Researcher: The target is the HTH LytTR-type domain-containing protein from Lactobacillus.

Target sequence: MQVEFKQDKQLKEDQLIIKAKKLTPEIEAALAFLEEKMAQKITVYQGSDVIILPLTSILFFETSDRHVWAHDREGSYLVKQTLRQLEANLPSDFDRASKSALVNCRQINAVKRSIMGCELGFTASYKKVFVSRRYYQTLISHLHEMR

Starting binder: NELVEELVKAVSELMDEIDESDDDPEAMKKVVKRLEKVLKLFEDGDKDFEVEASFEGVIETVSLKEFVDLIRSYIKFVKKEIEEDEEEEEEEEQ

Modeller: All structures and binding effects here are computed, not measured.

Researcher: I'm tempted to drop Tyr74Val + Glu81Asp. Would that mean missing a better binder?

Modeller: No, predicted binding declines. Binder Glu81 originally hydrogen-bonds to target Ser98, Ser100 and the Lys99–Ser100 backbone, while Tyr74 grazes target Met116. Shorter side chains may reach less well, but the mutant has no reliable pose to show it.

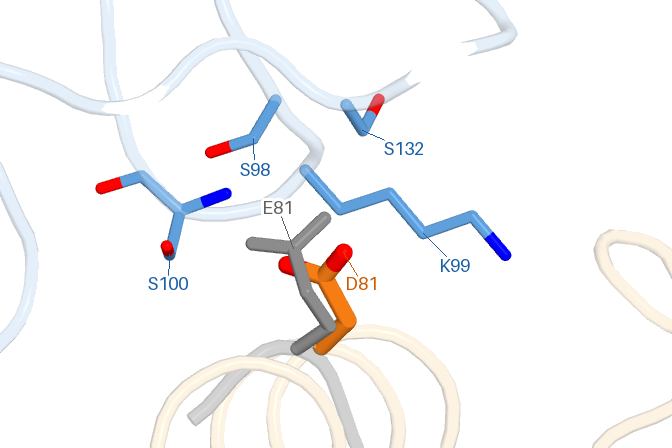
Glu81Asp near target Ser98, Lys99 and Ser100, with the old side chain gray, the new orange and the target blue. Only one of the repeated predictions is pictured each time, with dashes for its possible hydrogen bonds; the text counts only contacts that most of the models share.

Researcher: How does Asp19Glu + Tyr74Asn + Lys80Ser alter the interaction?

Modeller: The predicted interaction is diminished. In the parent sequence, Asp19 and Lys80 form salt bridges with target Arg133 and Glu62, respectively. Serine cannot supply Lys80's charge, though an uncertain pose leaves the cause open.

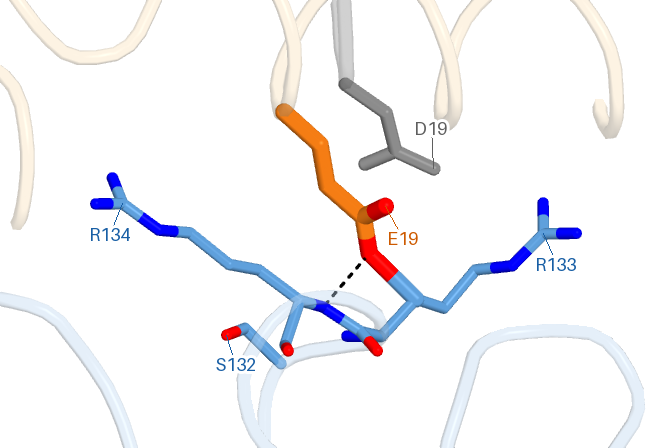
Asp19Glu near target Ser132, Arg133 and Arg134.

Researcher: Does Gly57Ser + Leu70Val + Glu81Lys retain, exceed or fall short of the parent sequence's binding?

Modeller: It is predicted to fall short, again without a dependable pose. Valine shortens a side chain lying against target Ile115 and Met116, and lysine puts positive charge near target Lys99. Either could hurt; Gly57 has no stable contact to lose.

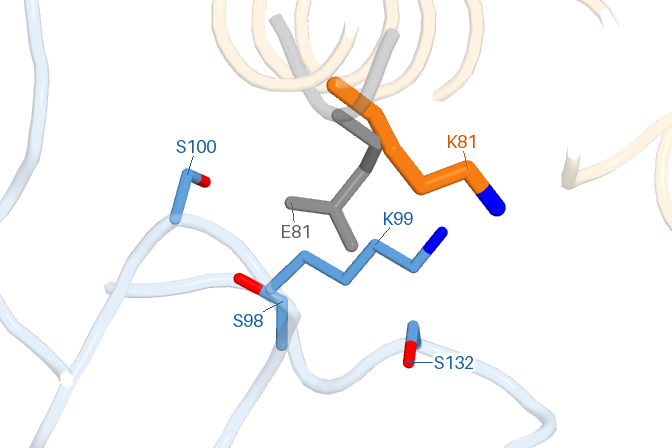
Glu81Lys near target Ser98, Lys99 and Ser100.

Researcher: How would you describe the impact of Phe55Tyr + Phe77Asn + Asp85Leu?

Modeller: Negligible in the predictions, so the parent sequence stays. Tyr55 adds a hydrogen bond to target Arg133. Asn77 keeps target Phe130 but loses Ser98 and Ser132, and binder positions 22 and 85 lose their salt bridges to target Lys99. Gains and losses may cancel.

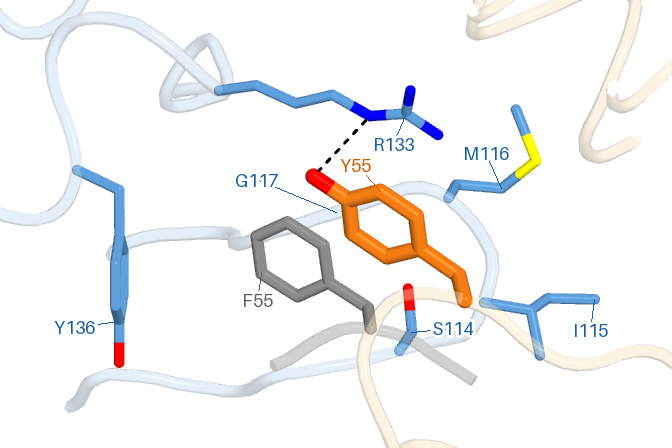
Phe55Tyr near target Ile115, Gly117 and Arg133.

Researcher: Consider Phe55His + Glu60Met + Glu91Gln. Does it raise, lower or preserve binding?

Modeller: It raises predicted binding greatly and becomes the parent sequence. His55, on the binder's first strand, keeps target Ile115 but leaves Gly117 and Arg133. Met60 touches Ile115 as glutamate did, and Gln91 gives up a salt bridge to target Arg84. These mostly lost contacts don't explain the gain.

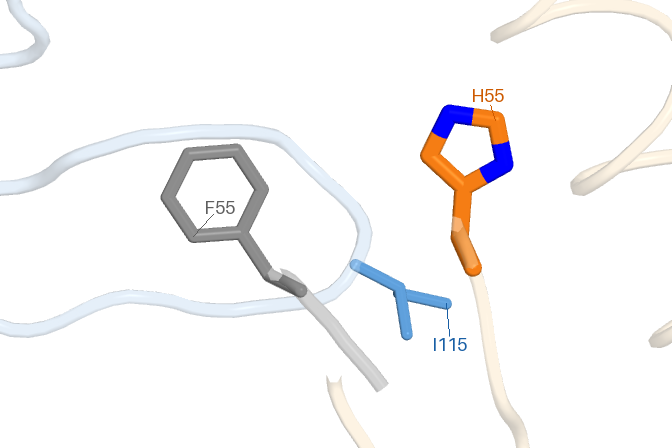
Phe55His beside target Ile115, with the old binder overlaid on the new pose.

Researcher: Is binding impaired by Met15Leu + Glu87Ile?

Modeller: No, predicted binding is enhanced, and both substitutions carry forward. Leu15, in the first helix, preserves the hydrophobic contact with target Met116. Ile87 replaces a salt bridge to target Arg66 with packing, which arginine's long aliphatic stretch can accommodate. Either substitution could be responsible.

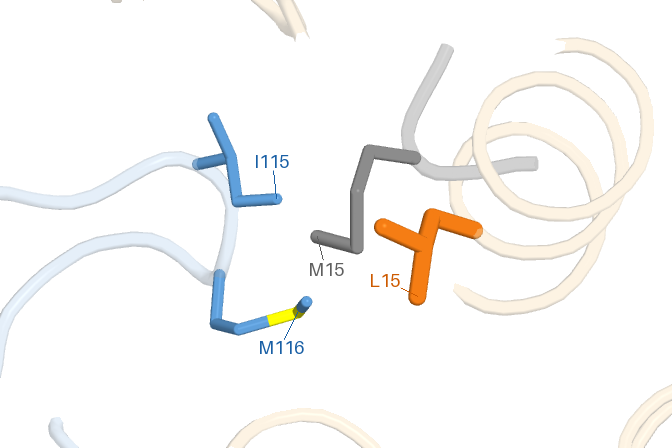
Met15Leu near target Ile115 and Met116.

Researcher: Would I miss a better binder by dropping Glu81Gln + Glu83Arg?

Modeller: No, predicted binding declines sharply. Neutral Gln81 loses the hydrogen bonds to target Ser98 and the Ser100 backbone. Binder Arg83 forfeits glutamate's bonds to the backbone of target Asp65 and Arg66, and brings like charge near Arg66. Both target loops seem to favor carboxylates as acceptors.

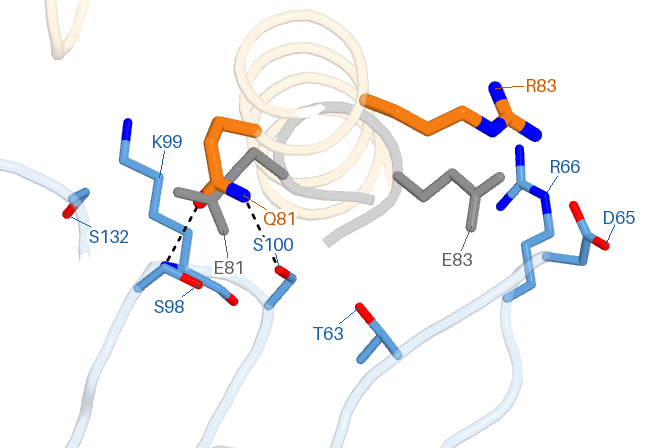
Glu81Gln + Glu83Arg near target Asp65, Arg66, Ser98, Lys99 and Ser100.

Researcher: State how Asp22Ile + His55Phe + Phe77Tyr alters the interaction.

Modeller: It is greatly diminished in the model. Ile22, in a binder loop, keeps its backbone hydrogen bond to target Lys99 but loses the salt bridge. Tyr77 loses target Ser132, perhaps because its hydroxyl fits poorly. Phe55 contacts target Ile115 just as histidine does.

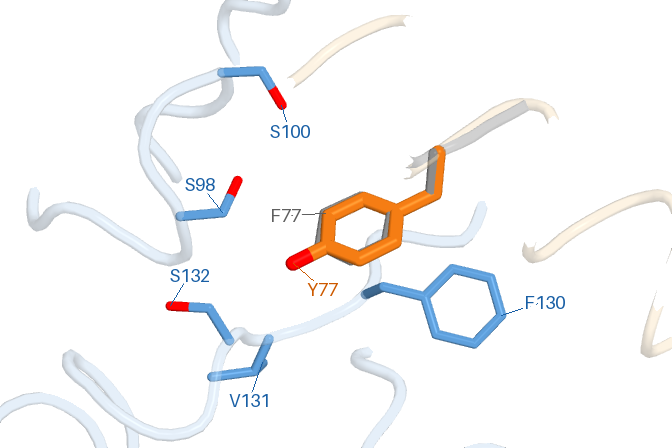
Phe77Tyr near target Ser98, Phe130 and Ser132.

Researcher: How does Ser54Phe + Glu81Leu + Glu90Arg measure up to the parent sequence?

Modeller: Its predicted binding falls far short. Leu81 still rests against target Lys99, but its side chain cannot hydrogen-bond, so that network disappears. Arg90 loses the salt bridge to target Arg66, and Phe54 loses serine's faint contact with target Ile115.

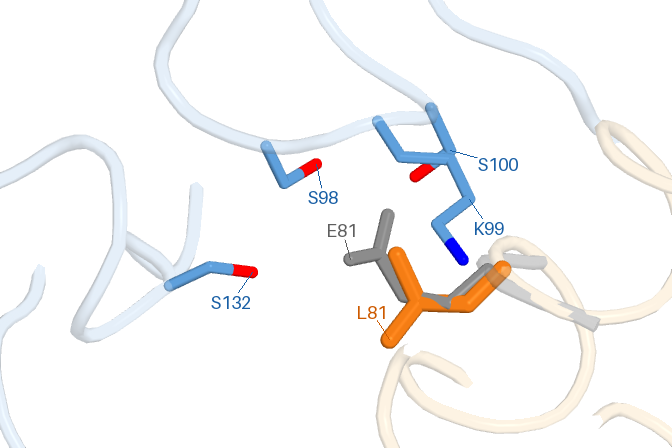
Glu81Leu near target Ser98, Lys99 and Ser100.

Researcher: What is the impact of Val58Gly + Glu92Tyr?

Modeller: Negative, by the prediction. Glycine removes the second strand's side chain against target Ser114 and Ile115, and may loosen that strand. Tyr92 gives up a salt bridge to target Arg84. Neither new residue makes a lasting contact.

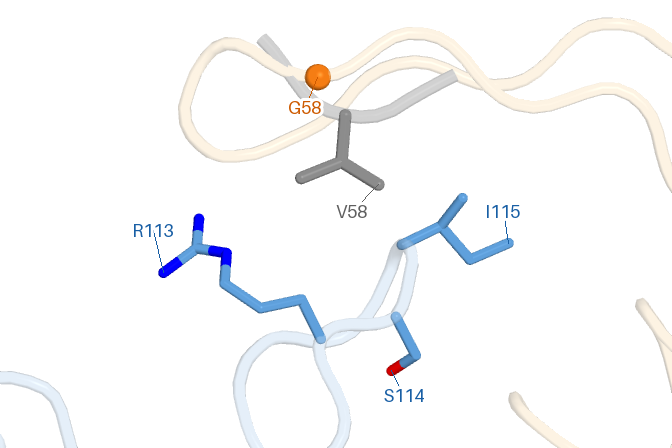
Val58Gly near target Arg113, Ser114 and Ile115.

Researcher: Does Asp19Glu + Asp22Pro + Phe77Asn raise, lower or preserve binding?

Modeller: It lowers predicted binding considerably. Glu19 keeps the salt bridge to target Arg133, but Pro22 loses the one to Lys99. Asn77 holds only target Phe130, and nearby binder Glu81 sheds two hydrogen bonds. Asn77 was tolerated in an earlier combination, so context probably matters.

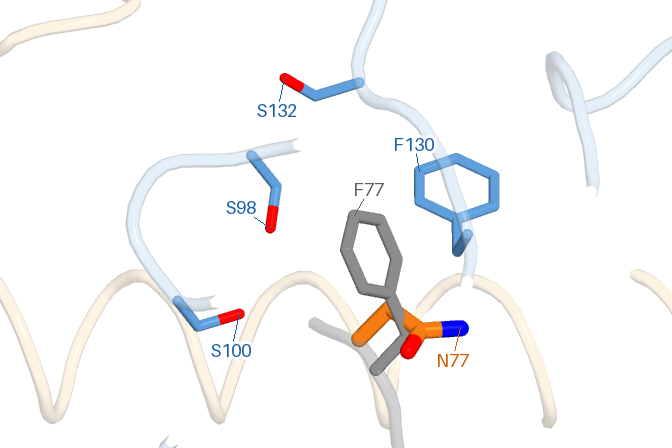
Phe77Asn near target Ser98, Phe130 and Ser132.

Researcher: Is binding impaired by Asp19Glu + Met60Glu + Phe67Tyr?

Modeller: No, the model has it enhanced, making this the parent sequence. Glu19 trades its salt bridge with target Arg133 for a hydrogen bond to that residue's backbone, and reaches Ser132. Tyr67 covers target Met116 as well as Ile115, and the restored Glu60 still touches Ile115. Broader coverage may help, but no substitution earns sole credit.

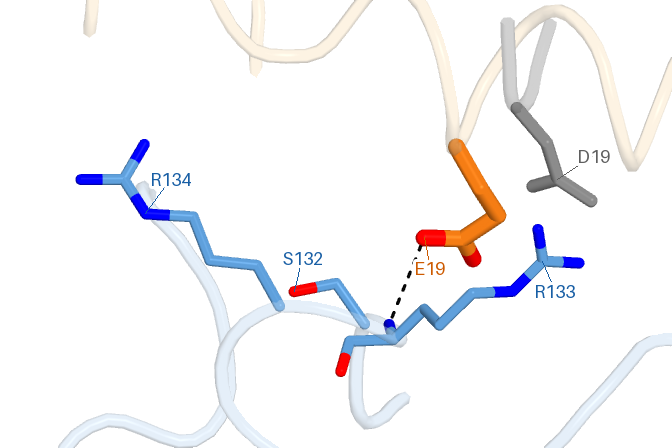
Asp19Glu near target Ser132, Arg133 and Arg134.

Researcher: I'm tempted to drop Val58Glu + Ser73Thr + Phe77Asn. Would I lose a better binder?

Modeller: No, predicted binding declines steeply. Glu58 gains a salt bridge to target Arg113, but Asn77 loses target Ser98, Thr73 leaves Phe130, and binder Glu19 loses its bond to the Arg133 backbone. The new charge pair apparently cannot compensate.

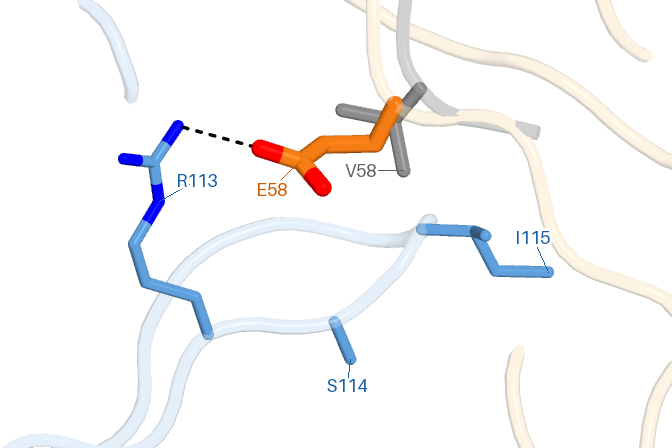
Val58Glu near target Arg113, Ser114 and Ile115, with the old binder overlaid on the new pose.

Researcher: How does Glu81Asp + Glu83Val alter the interaction?

Modeller: It is predicted to diminish. Asp81 still bonds to both target serines but misses the Lys99 backbone, plausibly because it is one carbon shorter. Val83 merely leans on target Arg66, giving up the hydrogen bonds to that loop's backbone.

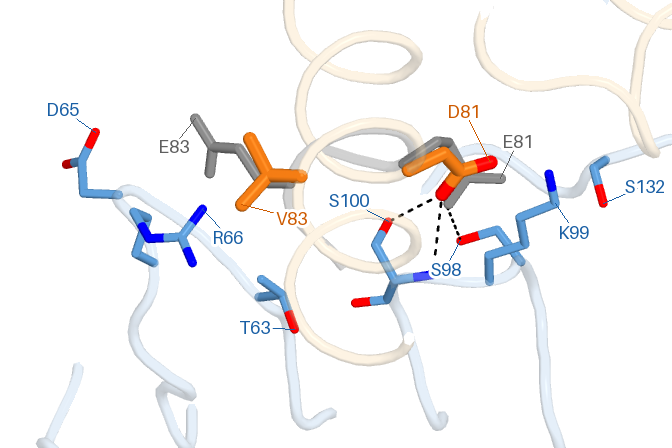
Glu81Asp + Glu83Val near target Asp65, Arg66, Ser98, Lys99 and Ser100.

Researcher: Does Leu15Glu + Tyr74Ser + Glu81Arg retain, exceed or fall short of the parent sequence's binding?

Modeller: It falls far short in the prediction, with no trustworthy pose. Leu15 and Tyr74 both cover target Met116, and Tyr74 also meets Phe130. Polar replacements probably spoil that hydrophobic patch, while arginine cannot accept Glu81's hydrogen bonds.

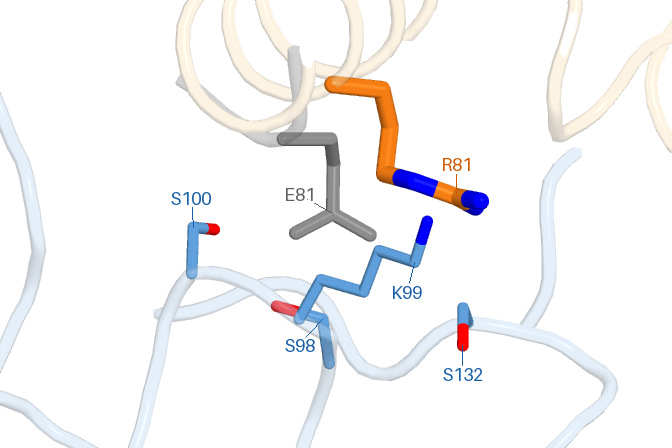
Glu81Arg near target Ser98, Lys99 and Ser100.

Researcher: How would you describe the impact of Asp16Lys + Val68Ile + Glu81Asp?

Modeller: Negative, as modelled. Lys16 loses the salt bridge to target Arg133, and Asp81 again misses the backbone of target Lys99. Binder position 68 makes no persistent target contact with either side chain.

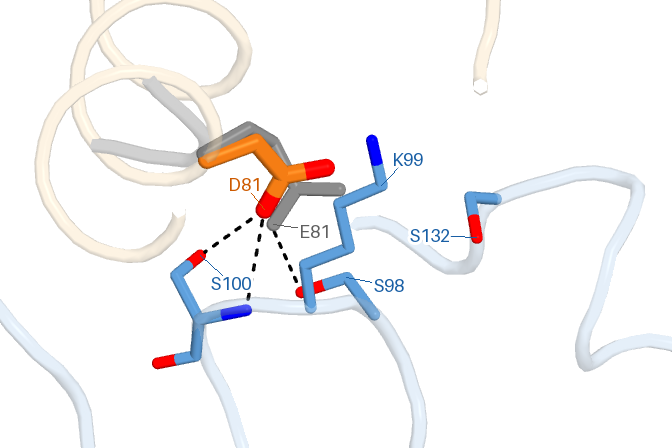
Glu81Asp near target Ser98, Lys99 and Ser100.

Researcher: Consider Glu56Ile + Phe77Met. Does it raise, lower or preserve binding?

Modeller: It lowers predicted binding greatly. Binder loop residue Glu56 pairs with both target Arg113 and Arg133, whereas isoleucine only touches Arg133. Met77 keeps target Phe130 and swaps Ser98 for Ser132. Losing two salt bridges is a plausible cause, though the missing ring may contribute.

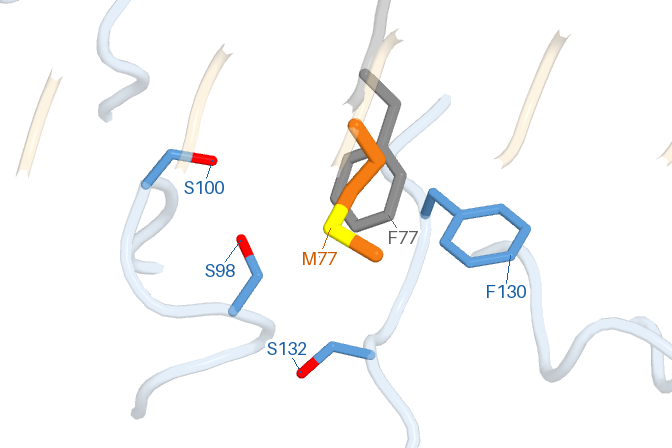
Phe77Met near target Ser98, Phe130 and Ser132.

Researcher: Which design is best overall?

Modeller: The current parent sequence, with a confident modelled interface and far better predicted binding than the start. It carries Met15Leu + Asp19Glu + Phe55His + Phe67Tyr + Glu87Ile + Glu91Gln.

Final binder: NELVEELVKAVSELLDEIEESDDDPEAMKKVVKRLEKVLKLFEDGDKDFEVEASHEGVIETVSLKEYVDLIRSYIKFVKKEIEEDEIEEEQEEQ

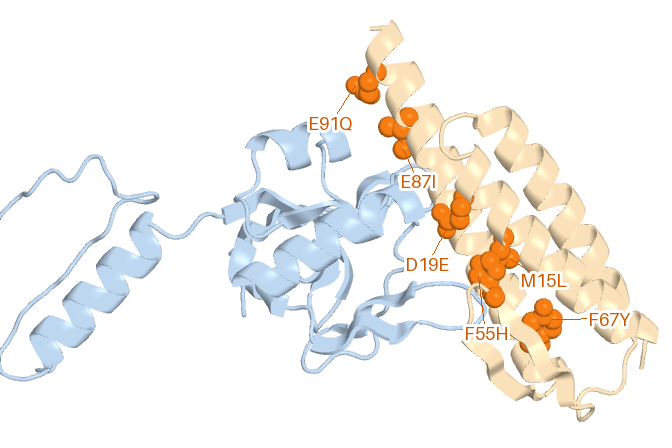
The final complex, with the target pale blue, the binder pale orange and side chains differing from the start as orange spheres.

Researcher: What does this target want from a binder?

Modeller: The predictions favor hydrophobic cover for target Ile115 and Met116, supplied by binder Leu15, Tyr67, Leu70, Ile71 and Tyr74, with Ala53 and His55 alongside. They also favor Phe77 against target Ser98 and Phe130. In the third helix, Glu81 appears to have the length and charge for the target's Ser98–Ser100 segment: every mutant replacing it ranks lower, although each has other substitutions too.

Around these, the predictions favor acidic binder residues: Asp16, Glu19 and Glu56 near target Arg133, Asp22 and Asp85 near Lys99, Glu83 and Glu90 near Arg66, and Glu92 near Arg84. Binder Lys80 complements target Glu62. Not every salt bridge is needed, as Ile87 and Gln91 show. The changes to avoid, by these predictions, are shrinking the hydrophobic cover, replacing Glu81 and putting positive charges opposite the target's lysines and arginines.